A protein surface made of exposed strands and loops poses an awkward chemical problem. Small hydrophobic side chains lie among charged and polar ones, so a binder must cover the former while compensating the latter for any water it displaces. The site considered here is such a surface, on a bacterial putative repeat protein of the TIGR04076 family, and the binder is a nanobody.

The target sequence, possibly one domain of the protein, is: MGAQKARDLIVAVVAVKGRCPVYREGDSFTIAAGFKLLARQPLCLHALAVILPYYVALSRGVSPVALGLARAGDAAYLQCPDPCDLTGGGTVVFRVEPLR

The starting nanobody is: EVQLVESGGGLVKPGGSLRLSCAASGFTFSDYDMAWFRQAPGKEREFVSAIYYDGVTAYADSVKGRFTISRDNAKNSLYLQMNSLRAEDTAVYYCAASRNSLGSNEIEYWGQGTLVTVSS

Co-folded model of the target and the binder:
Amino acid sequence: MGAQKARDLIVAVVAVKGRCPVYREGDSFTIAAGFKLLARQPLCLHALAVILPYYVALSRGVSPVALGLARAGDAAYLQCPDPCDLTGGGTVVFRVEPLR
Amino acid sequence: EVQLVESGGGLVKPGGSLRLSCAASGFTFSDYDMAWFRQAPGKEREFVSAIYYDGVTAYADSVKGRFTISRDNAKNSLYLQMNSLRAEDTAVYYCAASRNSLGSNEIEYWGQGTLVTVSS
């Protein structure tokens, strides 16, 4: 059995520029068991699009630094695709880290 | 027993400054993400600022540039320096701690709160 067990990931909103209709700083949700999305509030589909390419690797212990998503440590940083200065919406930065 | 005890609240005029402290005990402080939340009368508790165990900080847009979060792991203490205070900053301020995340449903420990009133 070569597969590493998936770790739960906590996705937290650490910055919002502009006026995001979905997220505020401090919001969070979970990617559980390497495939289940657990949230207590609405989620922005556009923001999910930037998380989806990385959650498998992050849940399996691939370094955020090796993925180019951090300078150091176990937390990855990702930005939603909304260029709020041009759209009037909000640009959101997520911190994604394994459950400790 | 885990304790988070806030202090430093009070009455201050607009444009003034206050420094809040939170003394923590009963857990390994350096392993925890720490945050300040606030709740104004008639409103939901809202995120103010966070400092993660690795030193990364986050701020609500309404306080960026005016508030500075910091921690001293040797003293098991969390701080919030509040400058250029406005009437809208009037609230009870809560210290919060979690190992897993600082989302509101992930907070493991809350303090009792300290009142900040910004009024002429």

Residues are numbered sequentially along each chain, not by an antibody scheme. Every structure is a prediction, and every outcome is computed from it rather than measured. Each round makes one or more swaps in the parent, the best design up to that point.

Round 1 combines D33T, D54W, G103E and E106D. In the parent, D33 of CDR1 forms a salt bridge with target R100 while lying near the like charge of target E97, and D54 of CDR2 pairs with target R95. In CDR3, G103 grazes target G26 and S28, and E106 grazes that same serine. Computed binding goes down sharply, and the variant has no reliable placement. Removing the acidic partners of the arginines is a plausible cause, but the swaps cannot be judged separately.

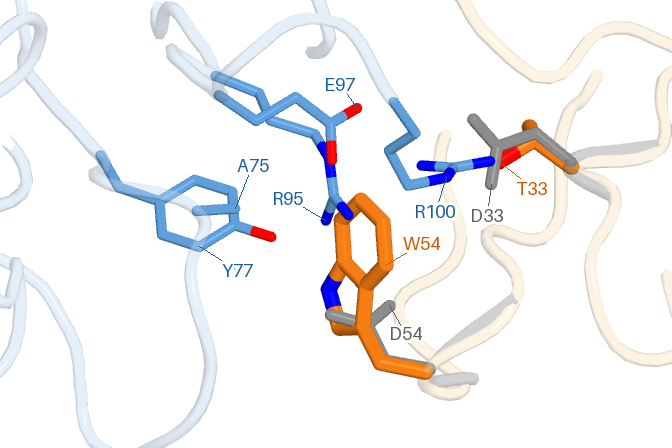
D54W and D33T are overlaid on the parent's pose near target A75, Y77, R95, E97 and R100, with old side chains gray, new ones orange and target residues blue. Dashes in these pictures mark polar contacts in a single prediction; the description keeps to bonds found in a majority of the models.

Round 2 makes Y52K, Y53A, Y59F and S101T. Binder Y52 rests against target V14 and R95, Y53 against target R100, and S101 against target I10, while Y59 only brushes target V14 and E25. The set is predicted to be very harmful, leaving the binding mode uncertain. Stripping aromatic surface from CDR2 and putting a lysine near an arginine may both contribute.

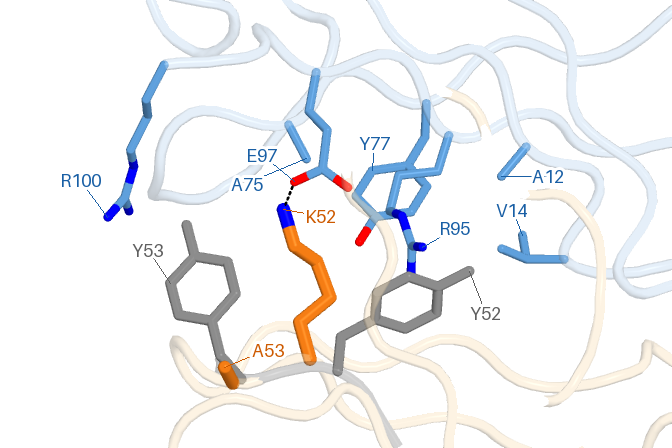
Y52K and Y53A are shown with target A12, V14, R95, E97 and R100.

Round 3 tries G103N alone, at the glycine that skims target G26 and S28. The variant comes out ahead in the prediction and becomes the parent. N103 hydrogen-bonds to target S28, although binder S101 leaves target I10 and binder N105 leaves target R40. A side chain here probably gives CDR3 a hold on the strand that glycine cannot supply.

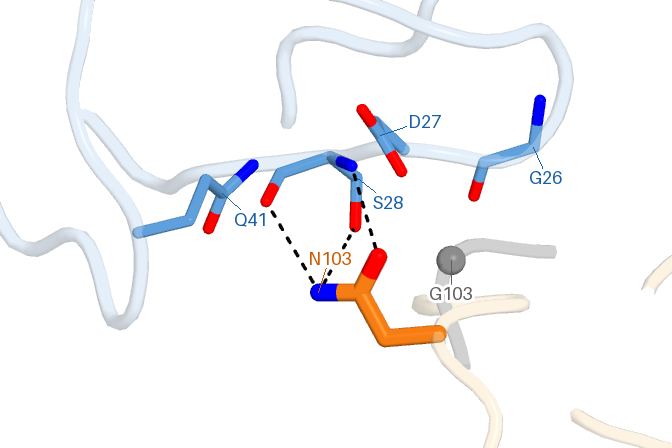
G103N is shown with target G26, D27, S28 and Q41.

Round 4 introduces V56Q in CDR2, where the valine lies just within reach of target Y77 and R95. This design is predicted to bind far more weakly and cannot be placed with confidence. Such faint contacts do not explain so large a loss; perhaps the compact, branched valine helps shape the loop.

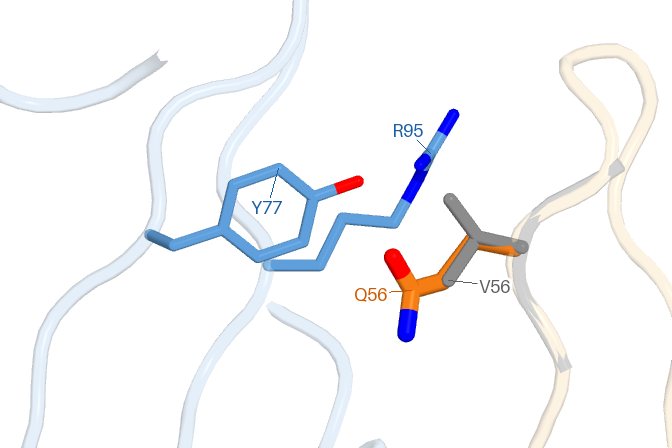
V56Q is overlaid on the parent's pose beside target Y77 and R95.

In round 5, Y52W enlarges the ring that lies against target V14 and R95. Computed binding goes up, and the swap is kept. Tryptophan has the same partners, so the gain may reflect how its broader ring covers the valine and the long arginine side chain.

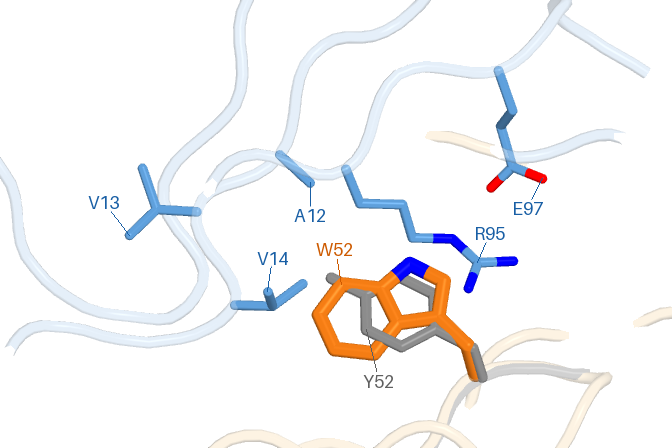
Y52W is shown with target A12, V13, V14, R95 and E97.

Round 6 makes S101H, replacing a serine that in this parent hydrogen-bonds to target S28. The swap is predicted to be helpful and is carried forward. H101 sits against target I10, S28 and F29 and hydrogen-bonds to target S28 and T30. Binder N100 also gains contact with target I10, and binder E106 with target R40. Histidine offers a flat face with polar edges, which plausibly suits a patch that mixes hydrocarbon and hydroxyl groups.

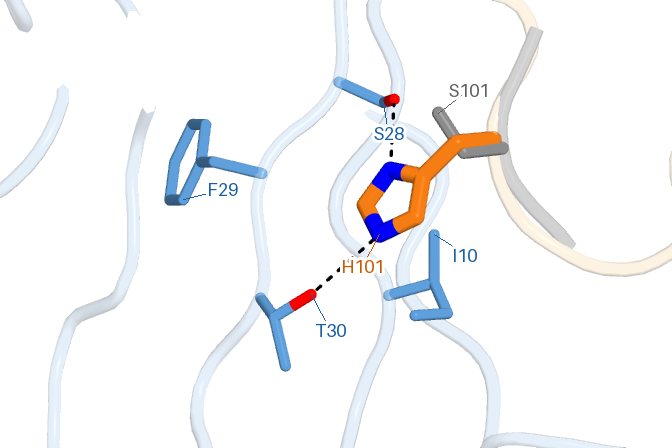
S101H is shown with target I10, S28, F29 and T30.

Round 7 revisits the position with H101P, exchanging the ring that spans target I10, S28, F29 and T30. The variant comes out behind in the prediction. Proline makes no lasting contact, and binder N100 and N103 lose their hydrogen bonds to the target backbone. Binder F47 slips off target E25, while CDR2 gains contacts with target A12, V14 and E25. Proline's rigid backbone may unsettle CDR3, adding to any cost of losing the histidine.

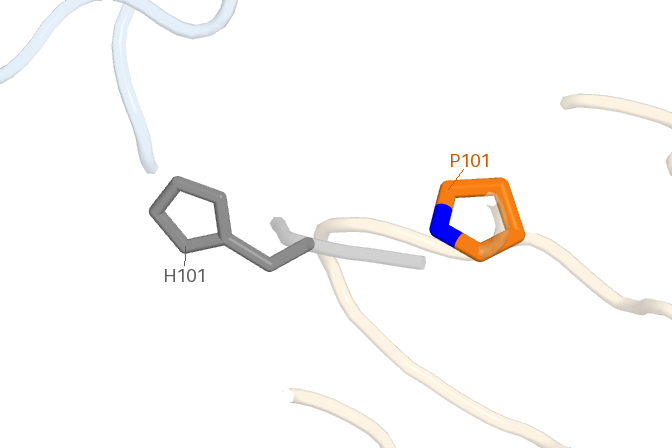
H101P is shown with the parent overlaid on the variant's pose, with no target residue near enough to draw.

Round 8 brings together D33E, D54Q, V56W and N100I. The binder's D33 and D54 pair with target R100 and R95 respectively, and its V56 skirts target Y77 and R95. Binder N100 touches target I10 and L99 and hydrogen-bonds to the backbone of target R100. Predicted binding falls steeply, and no dependable pose emerges. The lost charge at 54, the lost amide at 100 and the added bulk are all possible causes.

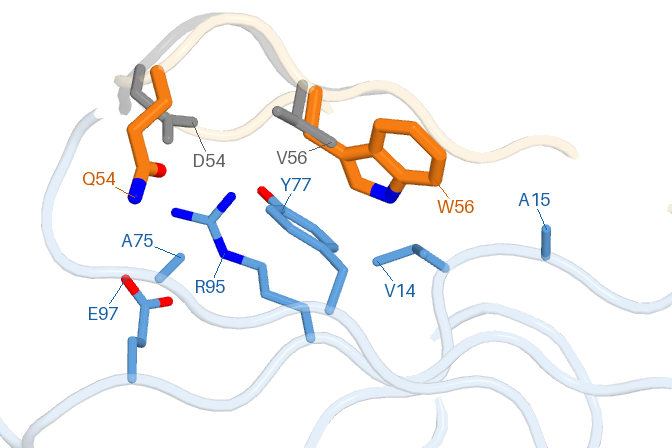
V56W and D54Q are overlaid on the parent's pose near target V14, A15, A75, Y77, R95 and E97.

Round 9 combines D33N, Y59N, H101S and N103L. In the parent, D33 sits by target E97 and R100, Y59 hardly reaches target E25, H101 covers the patch around target S28, and N103 hydrogen-bonds to that serine's backbone and side chain. The variant is predicted to bind more tightly, and all four swaps pass into the parent.

N33 and S101 now only brush target R100 and S28 respectively, N59 makes a backbone hydrogen bond to target E25, and L103 rests on target S28. In CDR2, W52 gains contact with target A12, Y53 with target E97 and V56 with target V14, while binder F47, N100 and E106 lose target E25, I10 and R40 respectively. Relief of the repulsion from target E97 and a closer seating of CDR2 may outweigh the losses, but no single swap can take the credit.

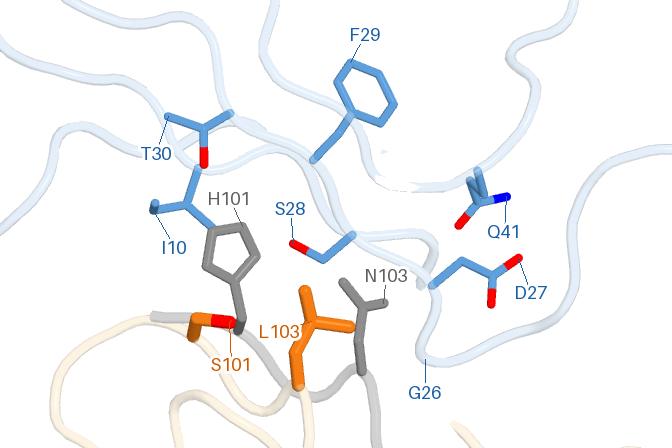
H101S and N103L are shown with target I10, G26, D27, S28, F29, T30 and Q41.

Round 10 tests D54M, at the aspartate that forms a salt bridge with target R95. The swap is predicted to be severely harmful, and the nanobody has no well-defined position. Methionine is flexible but uncharged, so it presumably cannot replace the attraction to the arginine.

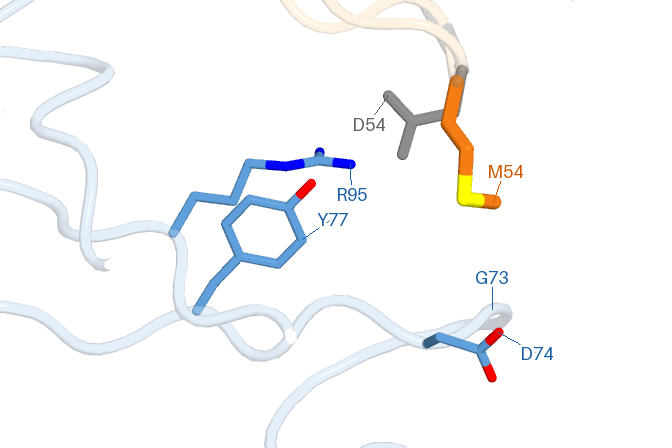
D54M is overlaid on the parent's pose near target G73, D74, Y77 and R95.

Round 11 replaces the same partner of target R95 through D54Y. Computed binding again drops a long way, with no trustworthy pose. An aromatic ring can stack on arginine in principle, but here that seems a poor substitute for a small, negatively charged group.

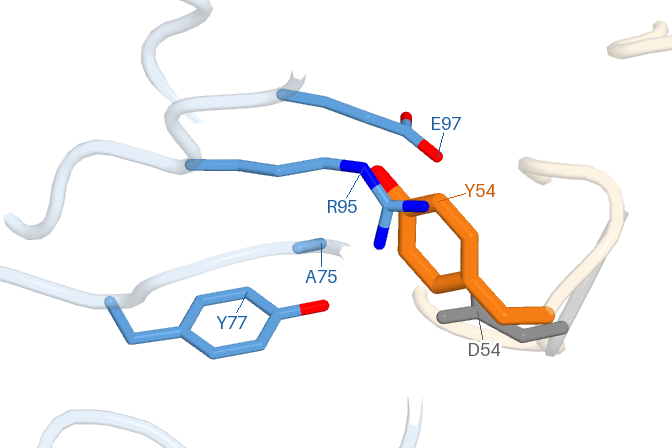
D54Y is overlaid on the parent's pose near target A75, Y77, R95 and E97.

In round 12, N59Y restores the starting residue at a position whose backbone hydrogen-bonds to target E25. The swap is predicted to be harmless but brings no clear gain, so the parent keeps N59. Tyrosine makes the same bond, as expected of a main-chain contact. This suggests that Y59N contributes little to the gain in round 9.

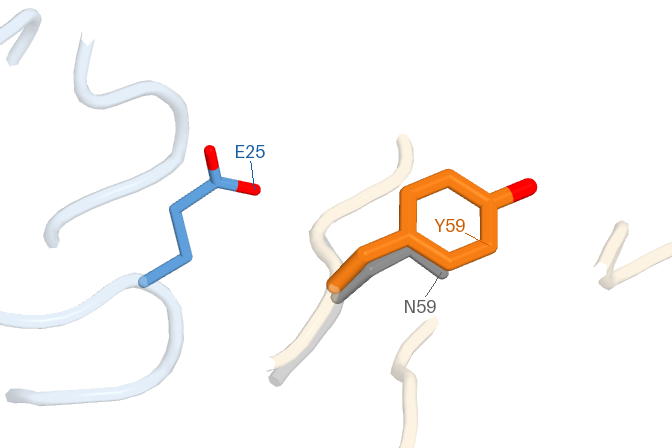
N59Y is shown with target E25.

Round 13 makes N100W in CDR3, where the asparagine lies against target L99 and hydrogen-bonds to the backbone of target R100. The variant comes out far behind in the prediction. Tryptophan touches both of these residues, but the hydrogen bond is gone. The end of the target chain may accommodate a small amide better than a bulky ring.

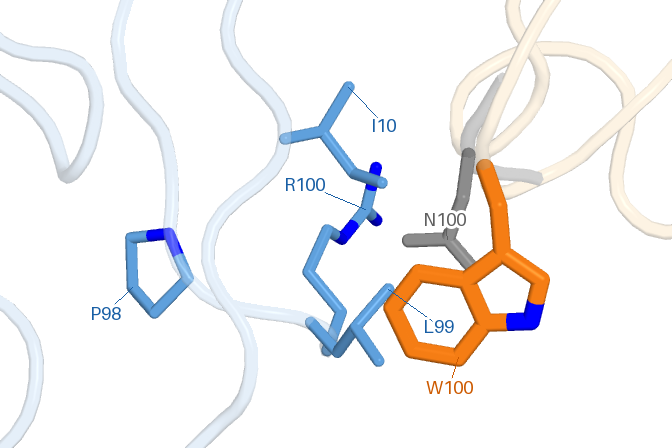
N100W is shown with target I10, P98, L99 and R100.

Round 14 tries A58F, at a CDR2 alanine that sits against target V14. Much weaker binding is predicted. Phenylalanine keeps that contact and reaches target E25, and binder S101 gains a hydrogen bond to target S28. However, binder F47 loses target G26, V56 loses target V14, and N59 loses its bond to target E25. The ring probably acts as a wedge where a methyl group allows a close approach.

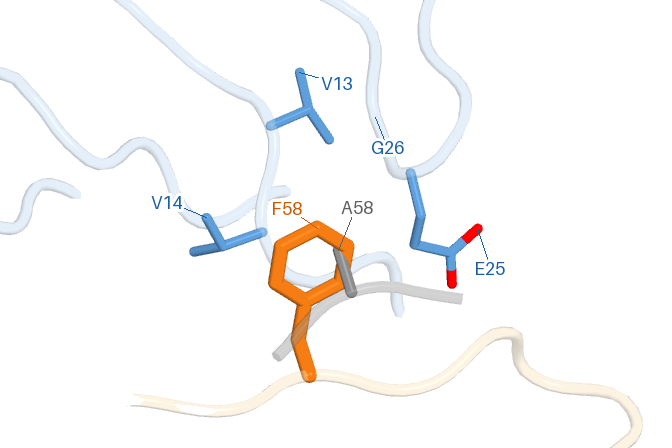
A58F is shown with target V13, V14, E25 and G26.

Round 15 makes D54N, turning the carboxylate that pairs with target R95 into an amide. Computed binding goes down drastically, and the placement is again uncertain. Because asparagine nearly matches aspartate in size and shape, this is the clearest sign that the charge itself matters at 54.

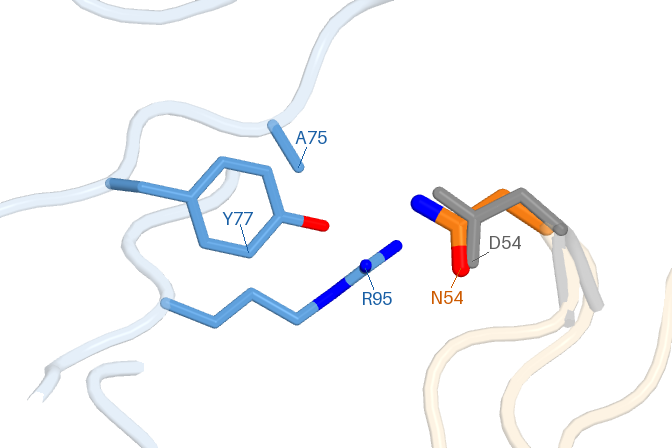
D54N is overlaid on the parent's pose near target A75, Y77 and R95.

Round 16 applies N100Y to the asparagine that contacts target L99 and the backbone of target R100. The design is predicted to bind far more weakly. Yet tyrosine touches both residues and retains a hydrogen bond to that backbone, while binder D54 and V56 gain contacts with target Y77. The contacts do not explain the loss, although together with N100W it points to ring bulk more than to a missing bond.

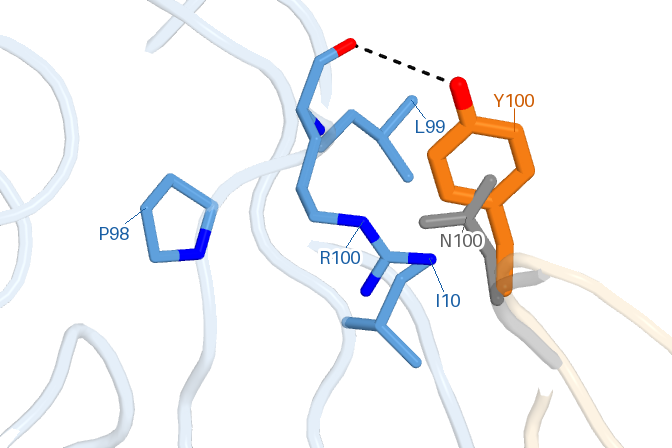
N100Y is shown with target I10, P98, L99 and R100.

Round 17 introduces N33W, where the asparagine makes only glancing contact with target R100. The prediction puts this variant far behind the parent. W33 meets target I10 and hydrogen-bonds to target E97, and binder S101 and L102 gain contacts around target G26 and S28. Meanwhile, binder R99 and N100 lose their hold on the end of the target chain. The large ring appears to gain its contacts by displacing more valuable ones in CDR3.

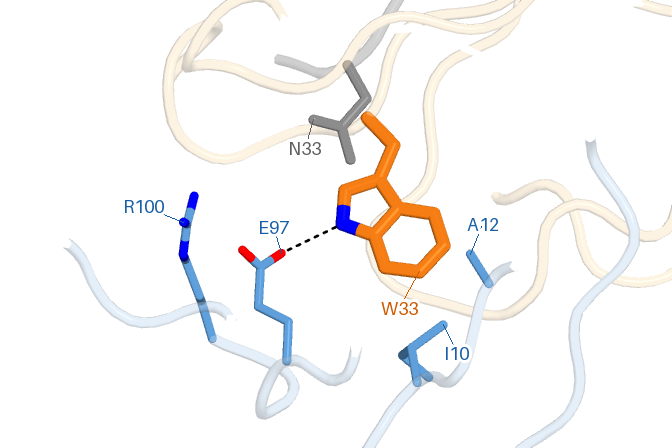
N33W is shown with target I10, A12, E97 and R100.

The best design overall is the one from round 9, which is predicted to bind far more tightly than the start and has a confidently modelled interface. It carries D33N, Y52W, Y59N and G103L, with position 101 back at serine.

Its sequence is: EVQLVESGGGLVKPGGSLRLSCAASGFTFSDYNMAWFRQAPGKEREFVSAIWYDGVTANADSVKGRFTISRDNAKNSLYLQMNSLRAEDTAVYYCAASRNSLLSNEIEYWGQGTLVTVSS

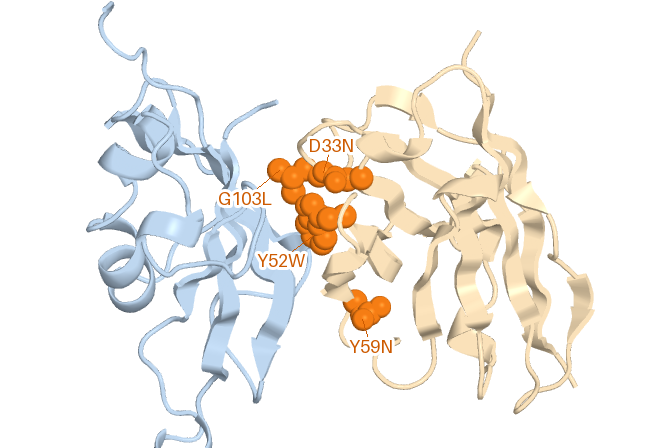
The final complex is shown with the target pale blue, the binder pale orange and the side chains that differ from the start as orange spheres.

Against this target, the predictions favor an interface built around CDR2. They call for aspartate at binder position 54, facing target R95, and for a broad aromatic at 52, preferably tryptophan, over target A12, V14 and R95. Binder Y53 adds hydrogen bonds to target R95 and E97, while compact hydrophobic residues at 56 and 58 cover target V14. On one flank, binder N100 and the backbones of binder D31 and R99 hold target R100. On the other, framework F47 meets target G26 and framework K64 pairs with target E25, though neither is varied here.

Binder position 103 fares better with a side chain that reaches target S28, and a small neutral residue is compatible with the mixed charges near 33. Position 59 accepts asparagine or tyrosine, and histidine at 101 helps in one setting, although the best design does without it. The predictions disfavor neutralizing 54, glutamine at 56, proline at 101, and large rings at 33, 58 or 100, even when those rings make new contacts.